# Designing a nanobody against a Hibiscus UBN2 domain protein

The target is a UBN2 domain-containing protein from Hibiscus trionum.

Target sequence: MSSCKDAKEVWDKLEVTYEGTNEVNETKIGLLNLKYENFKMEPDEDVTNMFDRFSTITNELKGYGEIISEDKLVRKLLYSLPESWDSKKTAIIEAKNLKTLKLDELMGSLLTLEIMKK

Starting nanobody, numbered sequentially rather than by an antibody scheme: QVQLQESGGGLVQAGGSLRLSCAGSGRGLSFKVVAWFRQAPGKEREFVSSIFWTLGIIVYRDSVKGRFTIARDNAANAVYLQMNSLKPEDTAVYYCAASFKGRSEYYWGQGTQVTVSS

A model of the two together, with the target as the first chain:
């Protein structure tokens, strides 16, 4: 017969395996949160590439059940812009109410500013 | 010799629908982002909607959300803007603008007139 002695011993082994899986997931979530917290627009990056990188991070977090509220996403994206965008960022904030600014509005505004610049 | 061609504009009564198309004429080029803009007489050109090609991220101006739908057709290398529940306020020349993978420039179509009568 198998060396497993009783149901409690089998249950204890399953519990340890489950706890190890949770630790791996928490580590991955922690690393993704660090990527999110450190997110910045890269030098010479256009807004399309920046949006793709940002959305990849937030989609991976969502896959682990970590959903970030829209107002936090908007603020993070705004403060991820480099100093060269400071006047454009100010113009967006003055034209719109930062507390009610939606992610779609911000993305559209940044894209518009990039397409229309000379 | 990259060109964008809009089509599908016209005259329609309020509450009606139109479907705009934006097609690229360059061979072997893949869209990076396609955006629709509109300009009413005496007003500045304003953002309407966009689609970011890699992740399929779609953005709408808030005033058209729920009424307009942007969609892509990879086989035709084209983007469509389905405009439902049209209002006189939607009257404008509609322009598509796009960039292509591997290029930094934005290209504009010549525009298509949309007129919504009461």

Binding has not been measured; every structure and outcome here is a computed prediction.

## The CDR loops

The nanobody's Thr54 grazes target Asp52, Leu55 rests on target Ser55, and Tyr106 hydrogen-bonds to target Glu114. What does Thr54Asn + Leu55His + Tyr106Thr do?

Result: A large predicted loss, with no reliable bound structure. Shortening Tyr106 may matter, but no mutation is isolated.

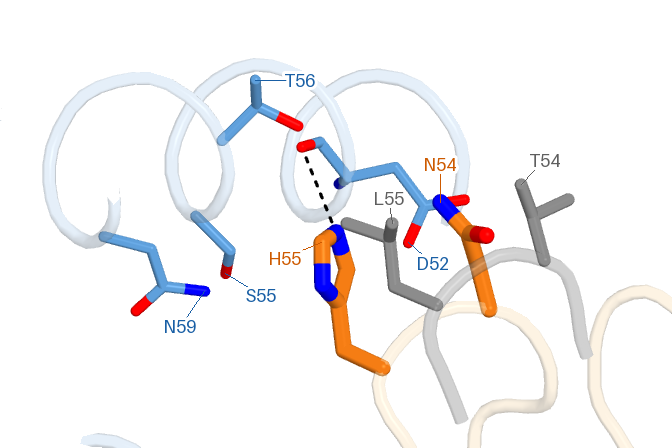
Leu55His + Thr54Asn near target Asp52 and Ser55, with old side chains gray, new ones orange and target residues blue. Each close-up shows one of several predicted models, with close polar atoms joined by dashes; the text follows the consensus of the predictions, so the two can differ.

Lys32 in CDR1 forms a salt bridge with target Asp46. How does Lys32Val + Thr54Asp fare?

Result: It scores far below the running best and cannot be placed confidently. Valine cannot keep the salt bridge, and the new aspartate may repel target Asp52.

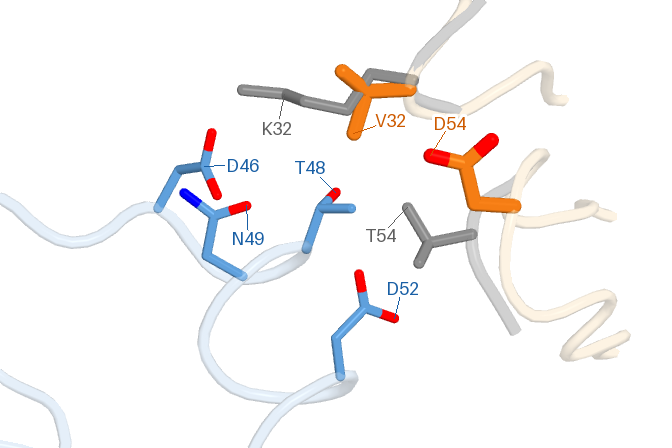
Lys32Val + Thr54Asp, overlaid on the earlier pose, near target Asp46 and Asp52.

Phe52 in CDR2 lies against target Phe51, Met107 and Leu111, and Ile57 touches the same methionine. What comes of Phe52Leu + Ile57Leu?

Result: This is a poorer predicted binder. Leu52 meets target Thr48 and Phe51, Leu57 shifts to target Ser55, and Val33 loses target Leu111. Thinner coverage of the hydrophobic patch is the likely cost.

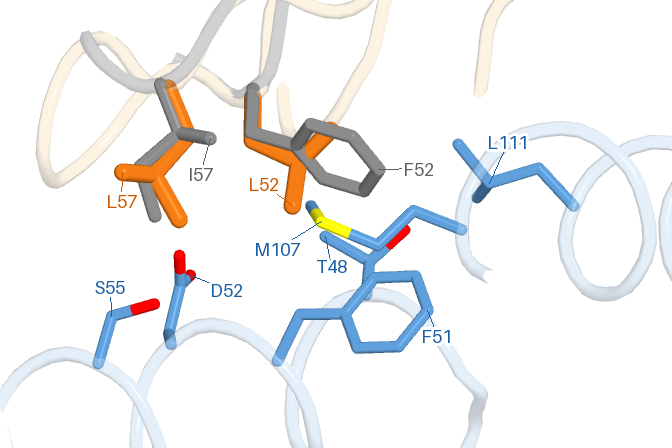
Phe52Leu + Ile57Leu beside target Phe51, Met107 and Leu111.

Val33 and Phe52 share target Leu111. What if both grow, in Val33Leu + Phe52Tyr?

Result: The pair is predicted to diminish binding sharply, and no dependable complex emerges. Crowding is one possible cause.

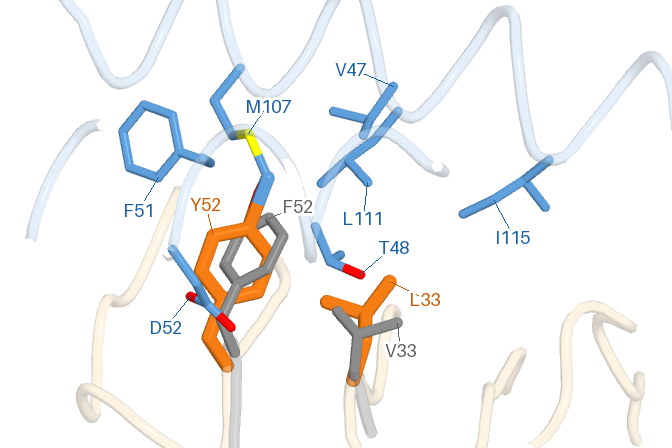
Phe52Tyr + Val33Leu among target Phe51, Met107 and Leu111.

Phe52Gln + Tyr106Phe puts an amide on the hydrophobic patch and deletes the hydroxyl facing target Glu114. What follows?

Result: The variant is far inferior by the score, its position uncertain. Lost packing, the lost hydrogen bond or both could be responsible.

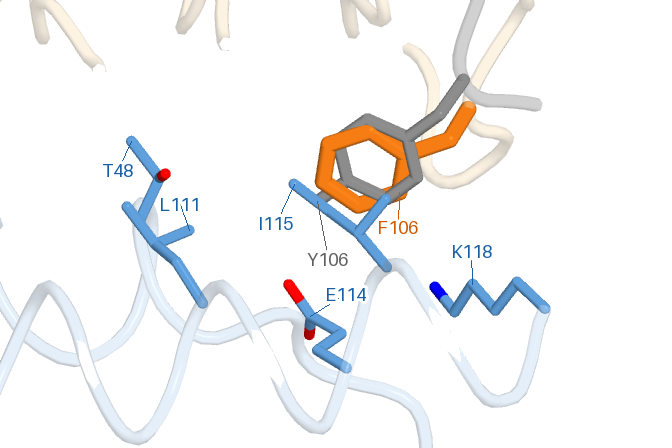
Tyr106Phe beside target Glu114 and Ile115.

What about Phe52Gly + Thr54Asn + Leu55Arg, at positions facing the hydrophobic patch and target Asp52 and Ser55?

Result: A heavy predicted loss, without a trustworthy pose. Glycine probably leaves a hollow where the ring sat.

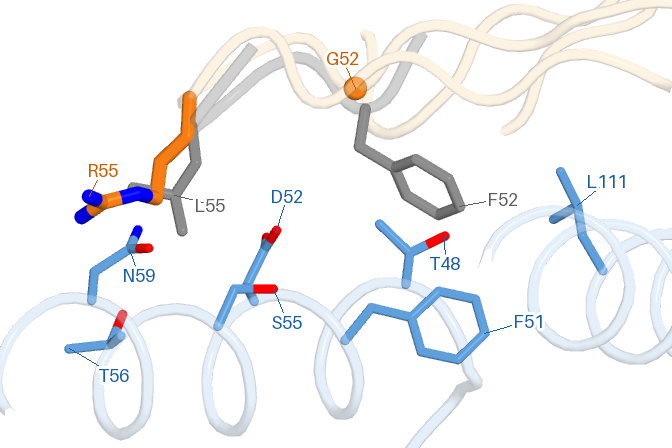
Leu55Arg + Phe52Gly, overlaid on the earlier pose, near target Phe51 and Ser55.

## Along the target helix from Asp104 to Ile115

The start is still the running best, with Ile57 on target Met107 and Val59 on target Asp104 and Gly108. How does Ile57Tyr + Val59Thr compare?

Result: It is a better predicted binder and becomes the running best. Tyr57 reaches target Phe51 and Leu103 and hydrogen-bonds to target Asp104, which Thr59 also touches. A ring with a polar tip plausibly suits this border between oily and acidic surface.

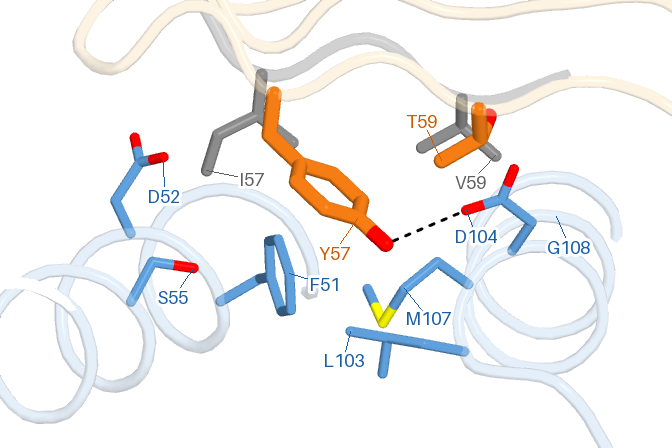
Ile57Tyr + Val59Thr with target Phe51, Leu103 and Asp104.

Phe52Val + Tyr57Arg + Tyr106Thr replaces two rings on target Phe51 and another on target Glu114 and Ile115. What is the effect?

Result: It scores far below the running best, with no credible docking. Too much aromatic packing may be gone.

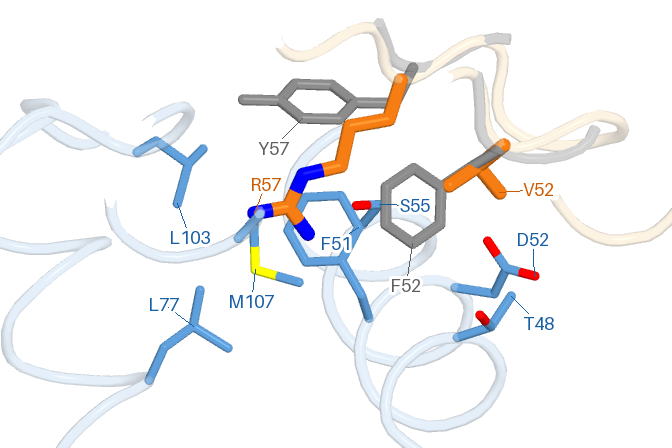
Tyr57Arg + Phe52Val, overlaid on the earlier pose, near target Phe51 and Met107.

Thr59 touches target Asp104, while Tyr106 hydrogen-bonds to target Glu114. What happens when Thr59Val + Tyr106Phe removes both hydroxyls?

Result: A large predicted loss. Val59 still meets target Asp104 and Phe106 still covers target Glu114 and Ile115, but the hydrogen bond disappears and Tyr57 leaves target Leu103. Since valine merely restores the starting residue, the Tyr106 hydroxyl is the likelier cause.

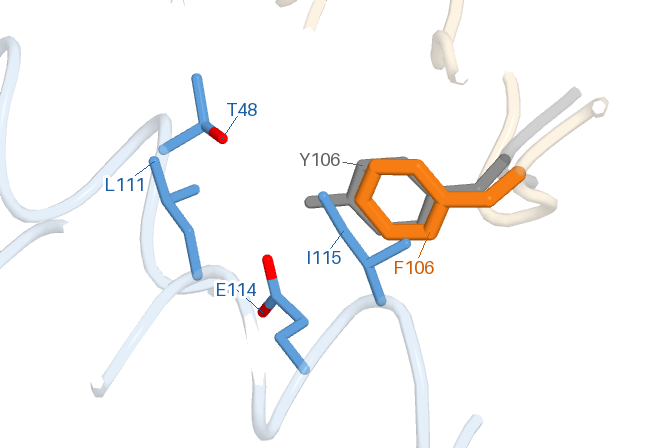
Tyr106Phe against target Leu111, Glu114 and Ile115.

Tyr57 and Thr59 both contact target Asp104. Where does Tyr57Asp + Thr59Leu + Tyr106Thr land, with the partner of target Glu114 also changed?

Result: It is a much poorer predicted binder, lacking a reliable pose. Repulsion between Asp57 and target Asp104 could compound the removal of both tyrosines.

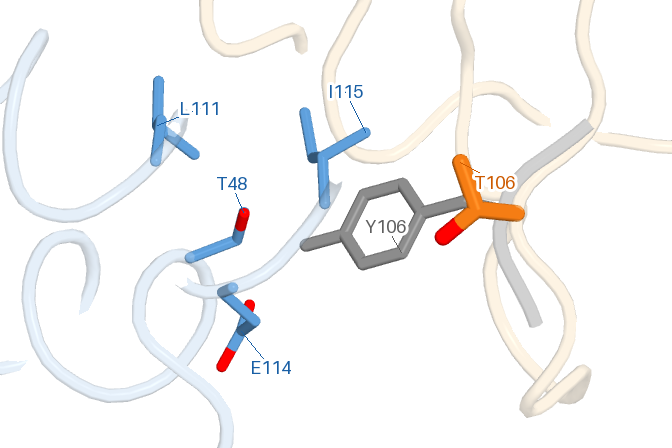
Tyr106Thr, overlaid on the earlier pose, near target Glu114 and Ile115.

## CDR2 and the surface around target Phe51

Ser50 only brushes target Leu111, whereas Tyr57 spans target Phe51, Leu103 and Asp104. What does Ser50Tyr + Tyr57Asn bring?

Result: The variant is far inferior by the score. Tyr50 contacts target Met107, Gly108 and Leu111 and hydrogen-bonds to the target's Asp104 backbone, while Asn57 keeps only target Phe51. The added contacts apparently cannot offset the shorter reach at 57, or the bulk at 50 strains the fit.

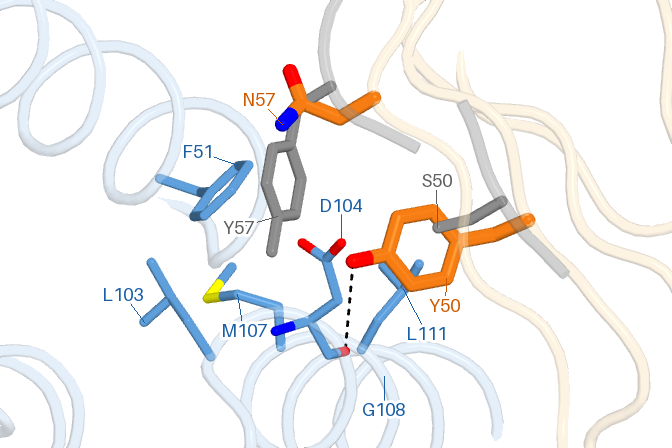
Tyr57Asn + Ser50Tyr with target Phe51, Asp104 and Leu111.

Thr54 skims target Asp52, Leu55 touches target Ser55, and Tyr57 hydrogen-bonds to target Asp104. How does the more hydrophobic Thr54Phe + Leu55Phe + Tyr57Leu do?

Result: It is predicted to boost binding and is carried forward. Phe55 spreads over target Asp52, Ser55, Thr56 and Asn59, Leu57 fits against target Phe51, Asp104 and Met107, and Phe54 makes little contact. New hydrogen bonds join Lys32 to target Asn49 and Thr59 to the target's Asp104 backbone, so the benefit may be distributed.

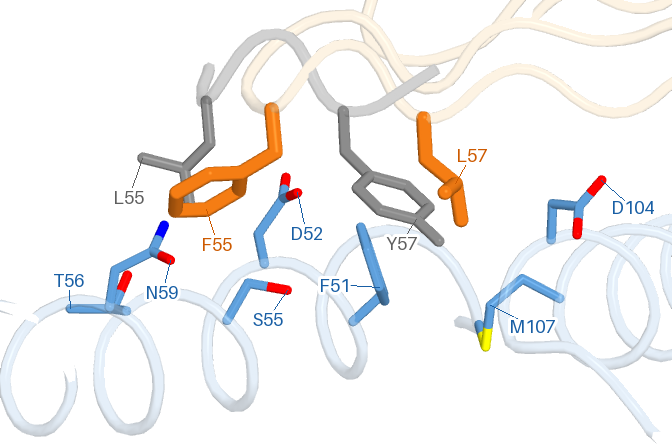
Leu55Phe + Tyr57Leu with target Phe51, Ser55, Asn59 and Met107.

Phe55Thr + Thr59Val removes that ring from target Ser55 and the hydroxyl beside target Asp104. Which way does the prediction move?

Result: The variant scores above the running best and replaces it. Thr55 touches target Phe51, which Phe52 now leaves, Val59 rests on target Asp104 and Gly108, and Lys32 adds packing against target Asn49. These contacts do not readily explain the gain.

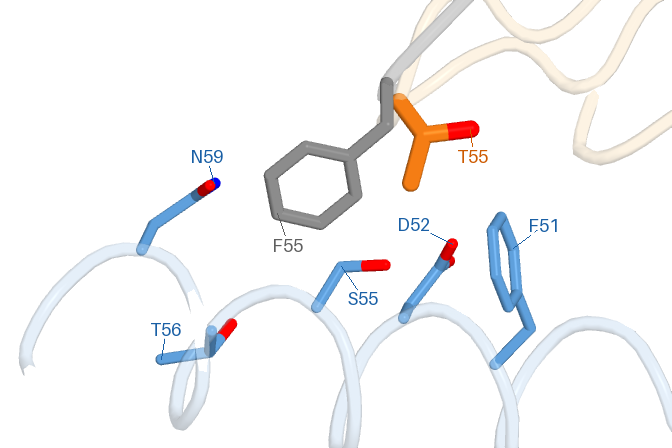
Phe55Thr near target Phe51, Asp52 and Ser55.

## Around target Leu111

Val33 and Phe52 both touch target Thr48 and Leu111, and Arg103 scarcely reaches target Asp46. What does Val33Gln + Phe52Tyr + Arg103Lys yield?

Result: A steep predicted loss, with no convincing complex. Burying polar groups against the hydrophobic patch may be costly.

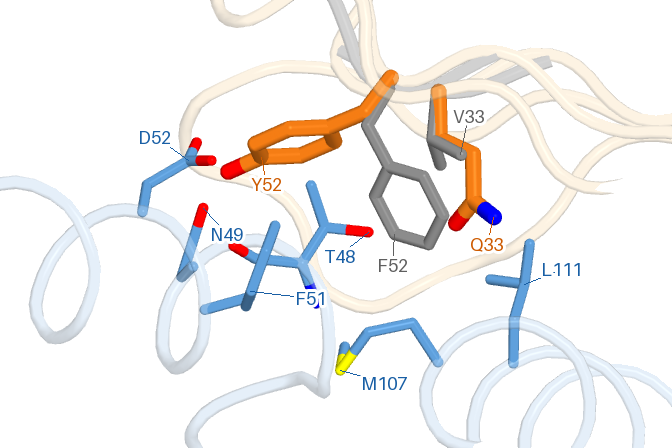
Phe52Tyr + Val33Gln, overlaid on the earlier pose, near target Thr48 and Leu111.

Ser50 lies near target Leu111, Phe52 on target Met107, and Val59 over target Asp104 and Gly108. What if Ser50Phe + Phe52Tyr + Val59His enlarges all three?

Result: This is a far poorer predicted binder. Phe50 meets the hydrophobic patch, Tyr52 hydrogen-bonds to target Asp52 and nearby backbone, and His59 to target Asp104. Yet Val33 loses target Leu111 and Thr55 loses target Phe51, suggesting that the bulk displaces existing packing.

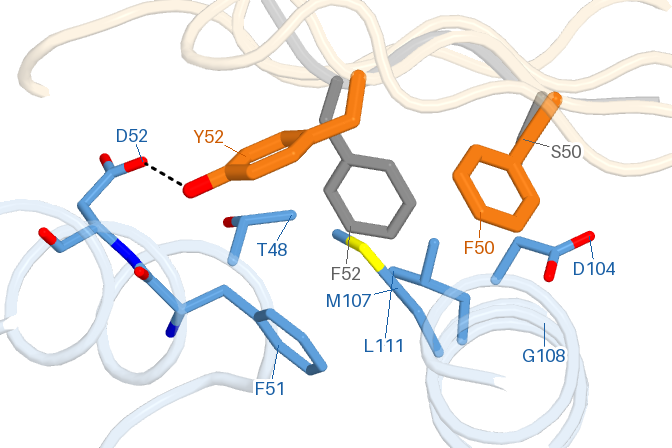
Phe52Tyr + Ser50Phe with target Asp52, Met107 and Leu111.

Val33 contacts target Leu111, Thr55 target Phe51, and Tyr106 target Leu111, Glu114 and Ile115. How does Val33Ser + Thr55Ser + Tyr106Met turn out?

Result: It is predicted to diminish binding greatly, and its placement is uncertain. The serines offer less packing and methionine lacks tyrosine's hydroxyl; either could matter.

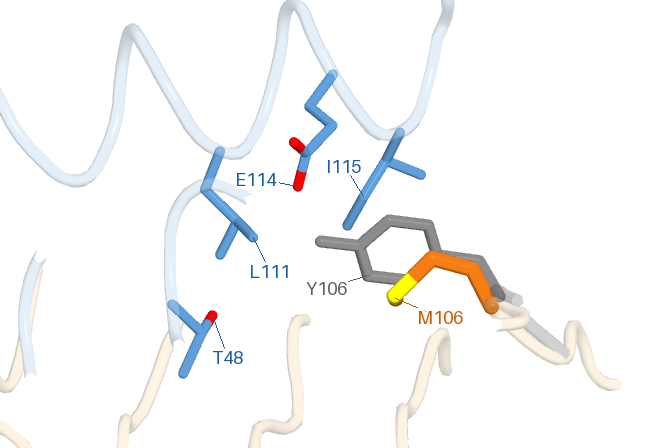
Tyr106Met, overlaid on the earlier pose, near target Leu111, Glu114 and Ile115.

## The whole interface

The overall best design carries Thr54Phe + Leu55Thr + Ile57Leu and is a far better predicted binder than the start.

Final sequence: QVQLQESGGGLVQAGGSLRLSCAGSGRGLSFKVVAWFRQAPGKEREFVSSIFWFTGLIVYRDSVKGRFTIARDNAANAVYLQMNSLKPEDTAVYYCAASFKGRSEYYWGQGTQVTVSS

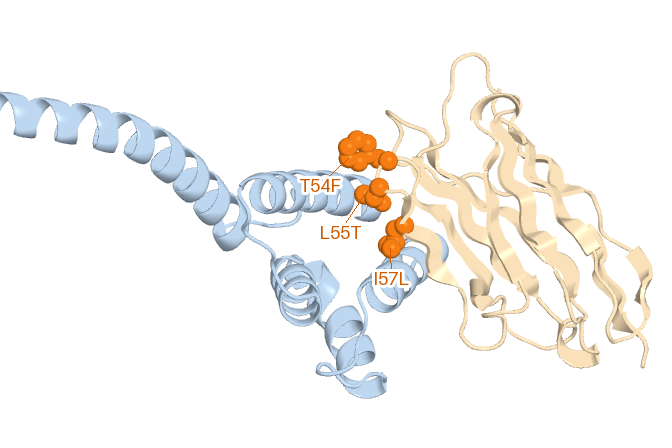
The final complex, with target pale blue, nanobody pale orange and side chains that differ from the start as orange spheres.

The predictions favor close hydrophobic coverage of target Phe51, Met107 and Leu111, supplied by the nanobody's Val33, Phe52 and Leu57, with Val59 over target Gly108. Framework Phe37 and Trp108, never varied, cover target Ile115 and Met116. Polar links flank the patch: positive Lys32 pairs with target Asp46, and Tyr106 hydrogen-bonds to target Glu114.

There appears to be room for varied uncharged side chains at nanobody positions 54, 55 and 57. The predictions disfavor replacing Phe52 or Tyr106, putting rings at 50 or polar groups at 33, and placing acids near target Asp52 or Asp104. Because every variant combines mutations, each of these preferences remains an inference.